The target is a bacterial DUF4440 domain-containing protein.

Target sequence: MGSEHLSMLEEQLRRAMIDSDLSTLDQLLADDLIFTNHLGQVMSKQDDLEAHRTGFVNIHSIVQSVQITRSQEEMAIVSVHSHICGEFGGMPSDVSLRFTRIWQRRNHQQWQVVAAHSTLVQEI

Starting binder: MFPILKEEKLVIKALQFLKENPDASEEELKAFIEEQSDDYDPEFVELVIKNADKLLEYVKELKEEYGDPFSSYAMFIILAKFLSTLERDYEESR

Predicted starting complex, target first:
């Protein structure tokens, strides 16, 4: 996979999270997704979609920086710093997270996130 | 199993209560949680009330470590610690 293609996928995901675009999230997230969030909870694709559907997660902005990528023919790894403003369970939040995402090529040249992990980052 | 999304709102509301009432006693916190109880699973409410002292302890710990236990960063750490405490208590009670 080329770097432009990975950048496009990452931007689609970033935008889908801000917009709570369930259709795009459903396309970009693997059905067997393993997502460990910044609270240490292991979330399924359905848990993540439900959080967006109900408004439990409501993201206003994501500003990404310090992106590291490694790509192979059928897999890509992204590590990216994300400054996120929004609401989490109704709680106003202004937090930085570092995400690691594993993209995998599926059938018909479709690429999906199969694993993700986020951690809190203390800003000074 | 252990409820995650809907029931977590109760814990988030408890943290926001402590942010707005930083000198709240354990009894005042429990009273607030009981006031919310009709909206949530009674067993989860009991679990939160049972561990209310630990929520206060975590707020105190983060205040000592970071100065402001109610910054977004500190509140997510407290939330993570408390939800882990509830999960362990739930699993040990089965």
């Amino acid at each position: 996979m080329g770097s432009e293609h990975l950048s496009m996928l990452e931007e689609q995901l970033r935008r889908a999270m801000i917009d709570s675009d369930l259709s795009t999230l459903d396309q970009l997230l693997a059905d067997d997704l393993i997502f460990t969030n910044h609270l240490g909870q292991v979330m399924s694709k359905q848990d993540d979609l439900e959080a967006h559907r109900t408004g439990f997660v409501n993201i206003h902005s994501i500003v990404q920086s310090v992106q590291i990528t490694r790509s192979q023919e059928e897999m890509a790894i992204v590590s990216v710093h994300s400054h996120i403003c929004g609401e989490f369970g109704g709680m106003p939040s202004d937090v930085s997270l570092r995400f690691t995402r594993i993209w995998q090529r599926r059938n018909h040249q479709q690429w999906q996130v199969v694993a993700a992990h986020s951690t809190l980052v203390q800003e000074i | 199993m252990f409820p995650i999304l809907k029931e977590e709102k109760l814990v988030i509301k408890a943290l926001q209560f402590l942010k707005e009432n930083p000198d709240a006693s354990e009894e005042e916190l429990k009273a607030f949680i009981e006031e919310q109880s009709d909206d949530y699973d009674p067993e989860f409410v009991e679990l939160v009330i049972k561990n209310a002292d630990k929520l206060l302890e975590y707020v105190k710990e983060l205040k000592e470590e970071y100065g402001d236990p109610f910054s977004s960063y500190a509140m997510f750490i407290i939330l993570a610690k408390f939800l882990s405490t509830l999960e362990r208590d739930y699993e040990e009670s089965r």

Every structure and every effect on binding described here comes from computer prediction, and none has been measured.

The first mutant is Y73T, in the binder's fourth helix. Binding-wise, it is predicted to be severely impaired. The tyrosine lies against the target's L120, V121 and Q122, where a strand runs out into a loop, and with threonine the model cannot settle on a reliable bound arrangement. Threonine has far less reach than an aromatic ring, so a reasonable inference is that the starting design, with the interface it has, depends on that reach. We keep the starting sequence as the working design.

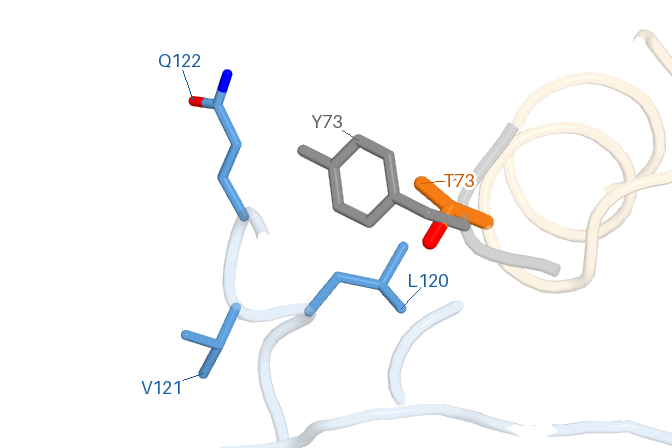
Y73T beside the target's L120, V121 and Q122, with the old side chain in gray, the new one in orange and target residues in blue. Dashes in these pictures mark polar contacts in a single prediction; some don't hold up in repeat predictions, and the text doesn't count them.

Once K9N and A80N are made together, the binder is expected to grip the target far more loosely than the working design does. K9, in the first helix, rests on the target's F56 and G89, while A80, in the fourth, sits against the target's L39. The mutant has no dependable placement to inspect. Asparagine lacks lysine's long carbon chain, and at position 80 it would put a polar amide against a leucine. Either could be costly, but the pair cannot tell us which, and both changes are dropped.

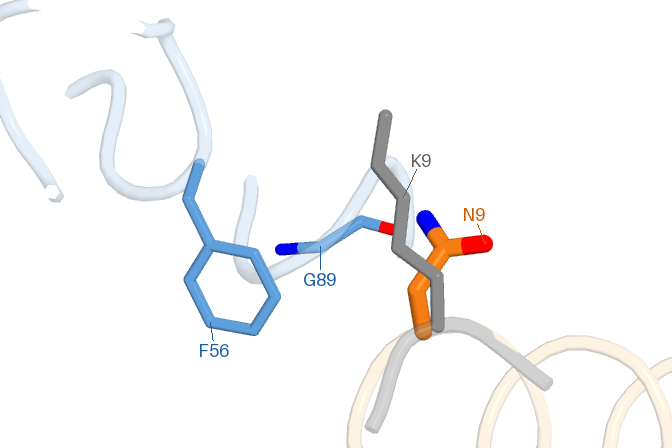
K9N near the target's F56 and G89, with the mutant overlaid on the earlier design's pose.

Should the binder carry L83I, its predicted affinity will fall sharply. L83, further along the fourth helix, only grazes the target's L39 and Q41, yet the isoleucine version cannot be placed on the target with any confidence. Such light contacts don't explain so large a loss. Isoleucine branches right next to the backbone and may fit this helix less comfortably, though that is a guess. The leucine stays.

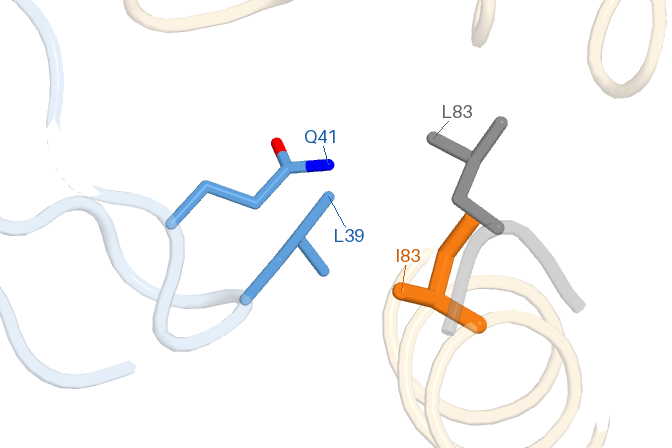
L83I with the target's L39 and Q41.

A quick look at Q16M, in the first helix: it seems to help binding in the model. The glutamine leans on the target's M91, and the methionine has the same partner. The likely difference is the quality of the contact, since a polar amide gives way to a flexible, nonpolar side chain of similar length that is well suited to nestling against another methionine. Q16M joins the working design.

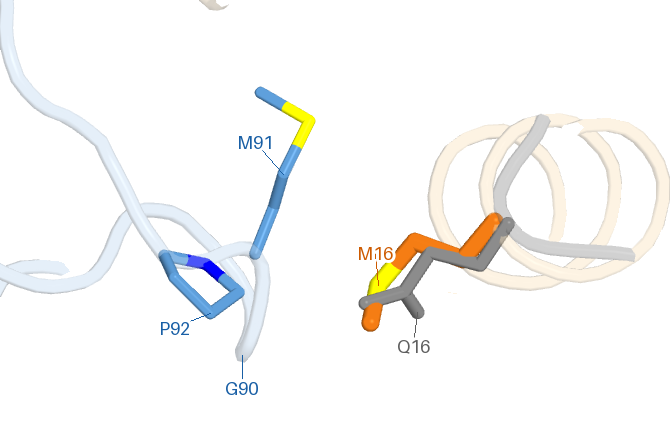
Q16M next to the target's G90, M91 and P92.

Next comes F76H, and the computed verdict on binding is favorable. F76 projects from the fourth helix into a site lined by the target's H38, L39, F88, M91, S93, V95 and L120. Histidine gives up L39 but stays in touch with the rest, and it adds hydrogen bonds to H38 and S93. Next door, the binder's I77 now makes contact with the target's L120.

The site is mostly greasy, but it includes polar groups that a phenyl ring cannot hydrogen-bond with in this way. Histidine probably succeeds because it offers a flat ring for packing along with nitrogens for those partners. F76H is carried forward alongside Q16M.

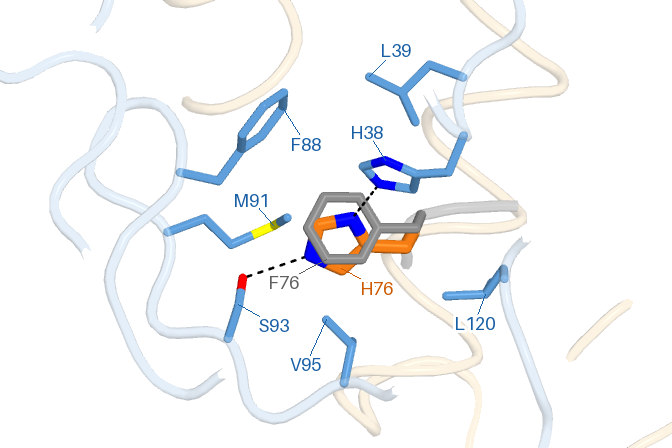
F76H among the target's H38, L39, F88, M91, S93, V95 and L120.

With E8D and E92K on the binder, predicted binding is down against the working design. E8, in the first helix, hydrogen-bonds to the target's Q41 and lies against its F56. The shorter aspartate keeps the bond but no longer reaches F56. Position 92, in the fourth helix, has no lasting contact with the target as either glutamate or lysine.

The whole binder also shifts. Its L5 leaves the target's E50, A51 and F56, while its M1 finds the target's F35 and A116 and its F2 finds H38. Those new contacts apparently don't make up for the old ones. We can't say whether the shortening or the charge reversal is responsible, and neither is kept.

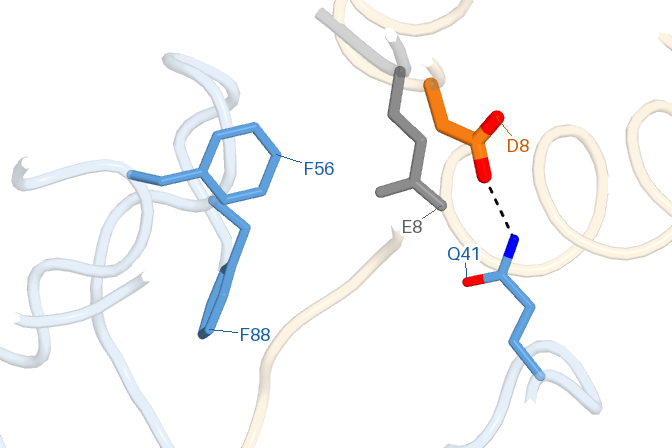
E8D with the target's Q41, F56 and F88.

In binding terms, the E65L mutant is predicted to be about unchanged. This position is in the binder's third helix, and neither the glutamate nor the leucine makes consistent contact with the target. A more hydrophobic side chain presumably has little to offer when there is no partner to bury it against. The working design keeps E65.

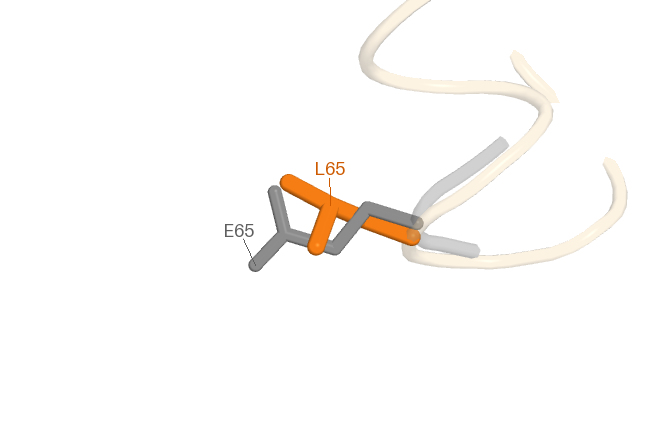
E65L, with no target residue close enough to be drawn.

After L5I and Y73V are introduced together, the modelled grip is looser than the working design's. L5, in the first helix, sits on the target's helical E50 and A51 and on F56. Isoleucine holds on to F56 but trades the other two for M43 and D47. At position 73, valine loses the tyrosine's contacts with the target's L120, V121 and Q122 and only brushes V95. Both changes bring a branch close to the backbone within a helix, and both alter the packing, so the loss can't be assigned to either. Neither is adopted.

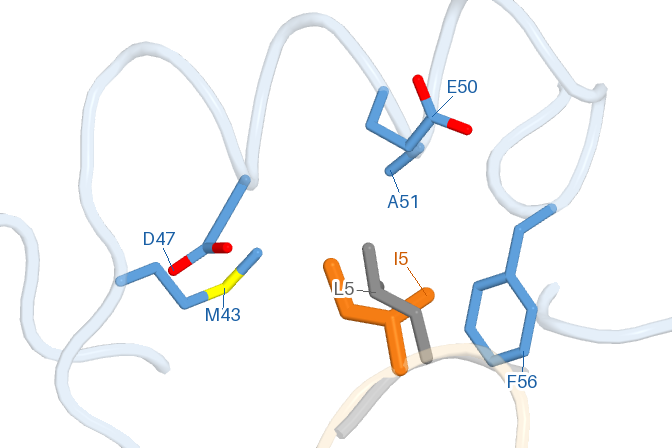
L5I with the target's M43, D47, E50, A51 and F56.

If the binder takes on H76V and L83S, its affinity is predicted to drop steeply. Of everything the histidine touches on the target, valine retains only L120, and the hydrogen bonds to H38 and S93 are gone. Serine at 83 skims the target's L39 and Q41, much as leucine does. The binder moves again, with its L5 coming off the target's E50, A51 and F56 and its M1 landing on F35, R101 and A116. Emptying the site around position 76 is the obvious suspect, but position 83 has already proved sensitive and may share the blame. H76 and L83 both stay.

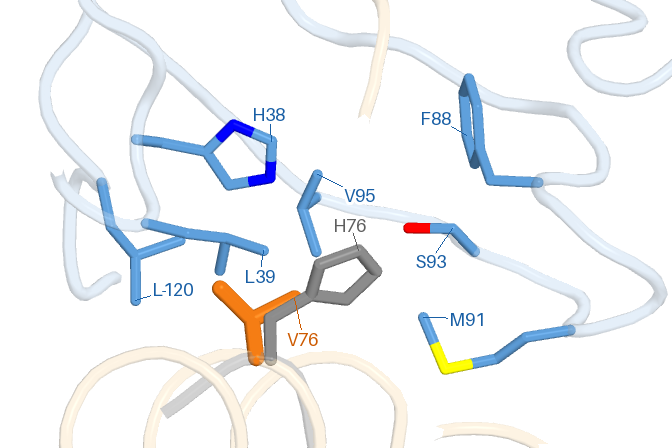
H76V among the target's H38, L39, F88, M91, S93, V95 and L120.

A check of E8S suggests it is neutral for predicted binding. Serine keeps the hydrogen bond to the target's Q41 and loses the contact with F56. Meanwhile the binder's I4 comes to rest on Q41 and forms a backbone hydrogen bond with it, and the binder's L83 settles onto the target's L39. These gains may offset the loss. Position 8 evidently can do without a negative charge, and losing F56 seems unlikely to be the whole explanation for the earlier E8D and E92K result. With no clear gain, E8 remains.

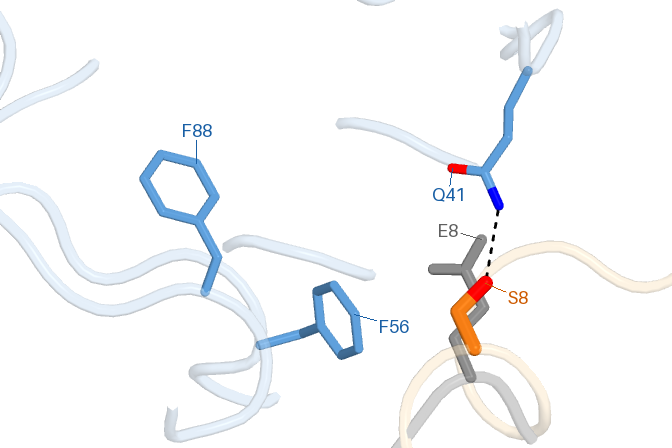
E8S with the target's Q41, F56 and F88.

I4P and A74E are assessed as a pair, and the predicted effect on binding is favorable. I4, in the loop before the first helix, has only glancing contact with the target's Q41, M43 and D47, and proline has no persistent contact at all. Position 74, in the fourth helix, makes no stable contact before or after.

What differs is the binder's N-terminus: M1 now lies on the target's M43 and D47, and the backbone of F2 hydrogen-bonds to Q41. Proline restricts the backbone and might hold this segment in a useful shape, while glutamate could act through the helix or through overall charge. Neither is tested alone, so the credit belongs to the pair, and both enter the working design.

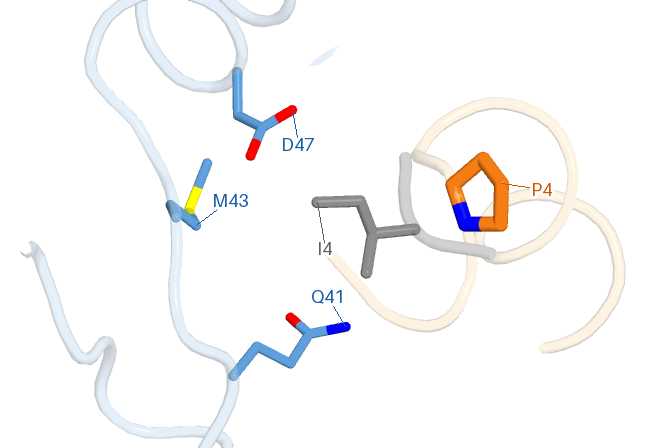
I4P near the target's Q41, M43 and D47.

Now Y73T on the current working design: computed binding is roughly flat. The tyrosine's packing against the target's L120, V121 and Q122 gives way to faint contact between threonine and D94, V95 and L120. This is the same change that so badly hurts the starting design. Since then the binder has acquired Q16M, F76H, I4P and A74E, and it plausibly has enough support elsewhere to spare the ring. A residue's importance can depend on the rest of the interface. Threonine brings no advantage, so Y73 stays.

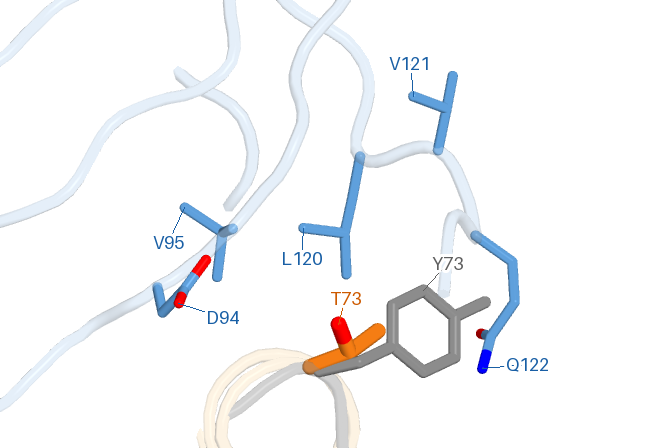
Y73T with the target's D94, V95, L120, V121 and Q122.

As far as binding goes, the L83Y mutant is predicted to be much the same as the working design. Leucine by now rests on the target's L39, and the larger tyrosine reaches both L39 and Q41. The backbone of the binder's P3 also gains a hydrogen bond to Q41, and the binder's L79 switches from the target's L39 to M91. There seems to be room here for a ring, but the rearrangement yields no net benefit, and the change is left out.

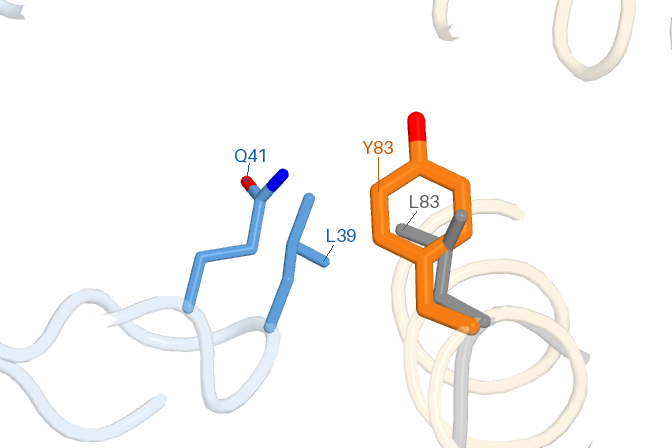
L83Y with the target's L39 and Q41.

Once I12V is made, the binder is expected to hold the target about as tightly as before. I12, in the first helix, fits against the target's F56, F88, G89 and M91. Valine, one carbon smaller, keeps F88 and G89 but loses F56 and M91. The binder's L79 again moves from the target's L39 to M91, which may partly fill in. This nonpolar patch appears to tolerate a modest trim, though the working design retains I12.

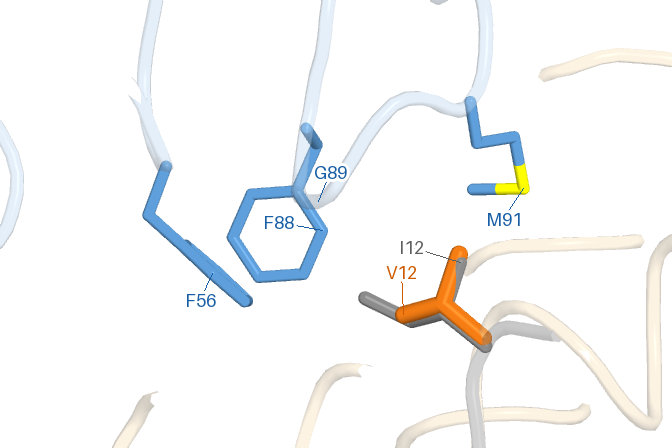
I12V with the target's F56, F88, G89 and M91.

Should the binder carry I77V, its predicted affinity will hold roughly steady. The isoleucine, in the fourth helix, sits against the target's L120, which valine only just reaches. Weakening this contact costs little, suggesting that it plays a supporting role. I77 is kept.

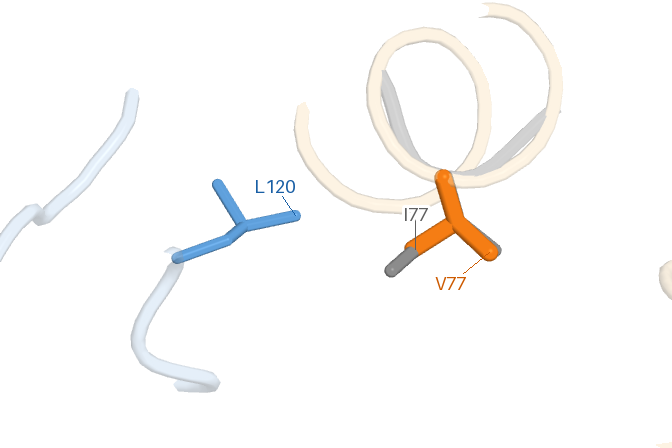
I77V beside the target's L120.

A look at E8Y: it seems to hurt binding in the model. Tyrosine lies against the target's L39, Q41 and F56, but the hydrogen bond to Q41 disappears. The binder's I12 also loses the target's M91, and its L79 trades L39 for M91. Serine keeps the Q41 bond and is tolerated, so the missing bond or the ring's bulk is a plausible cause. The bond is no guarantee, however, since the weaker E8D and E92K mutant has it too. The glutamate stays.

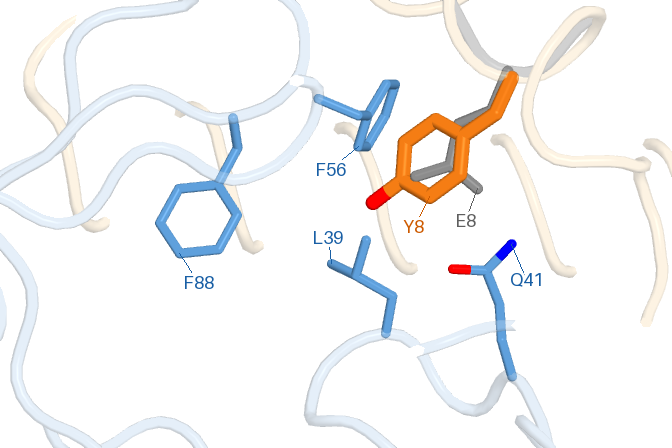
E8Y with the target's L39, Q41, F56 and F88.

For L5F, the predicted effect on binding is neutral. Phenylalanine preserves leucine's contacts with the target's E50, A51 and F56 and extends to M43 and D47. At the same time, the binder's M1 gives up D47 and picks up Q41. The ring may largely be taking over surface that the N-terminus already covers, which would explain why a wider footprint earns nothing. L5 remains.

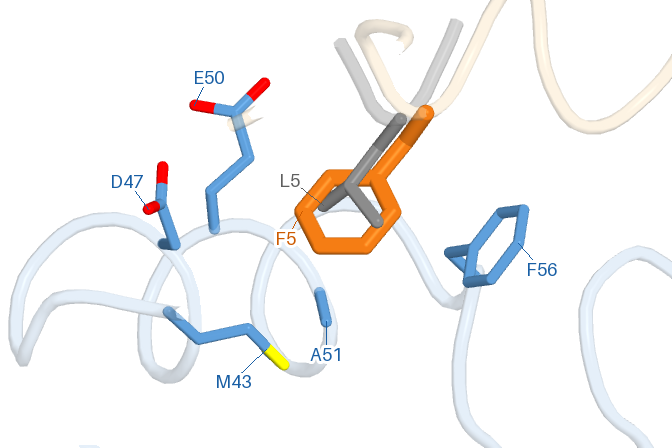
L5F with the target's M43, D47, E50, A51 and F56.

The best design overall carries I4P, Q16M, A74E and F76H. It is predicted to bind far better than the starting design, with a confidently modelled interface.

Final binder: MFPPLKEEKLVIKALMFLKENPDASEEELKAFIEEQSDDYDPEFVELVIKNADKLLEYVKELKEEYGDPFSSYEMHIILAKFLSTLERDYEESR

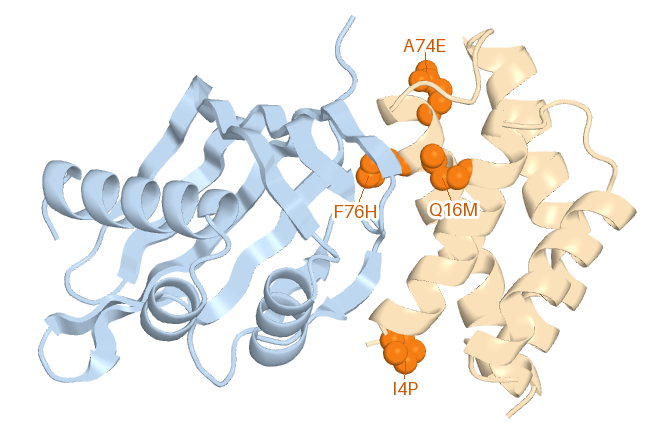
The final complex, with the target in pale blue, the binder in pale orange and the side chains that differ from the start as orange spheres.

For this target, the predictions favor an interface built on the binder's first and fourth helices, with polar groups placed where they have partners. The clearest example is histidine at binder position 76, which packs among the target's nonpolar side chains while hydrogen-bonding to H38 and S93. Methionine is preferred to glutamine at 16, where it joins the binder's I12 and M75 around the target's M91. The binder's L79, A80 and L83 cover the target's L39, and its S72 hydrogen-bonds to the backbone of the target's D94.

Toward the N-terminus, the predictions favor leucine or phenylalanine at binder position 5, against the target's E50, A51 and F56, and glutamate or serine at 8 to bond with the target's Q41. P4 and E74 are favored as a pair, accompanied by new contacts from the binder's first two residues. Valine is tolerated at 12 and 77, and tyrosine at 83. Tyrosine is the safer choice at 73, where threonine is tolerated only in the improved design.

The single changes to avoid, according to the model, are tyrosine at 8 and, at least in the starting design, isoleucine at 83. The pairs K9N with A80N, E8D with E92K, L5I with Y73V, and H76V with L83S are also disfavored, though their individual shares are unknown. Extra bulk or hydrophobicity alone is not expected to help: the gains that can be traced to one change come from matching the side chain's chemistry to the target residues it faces.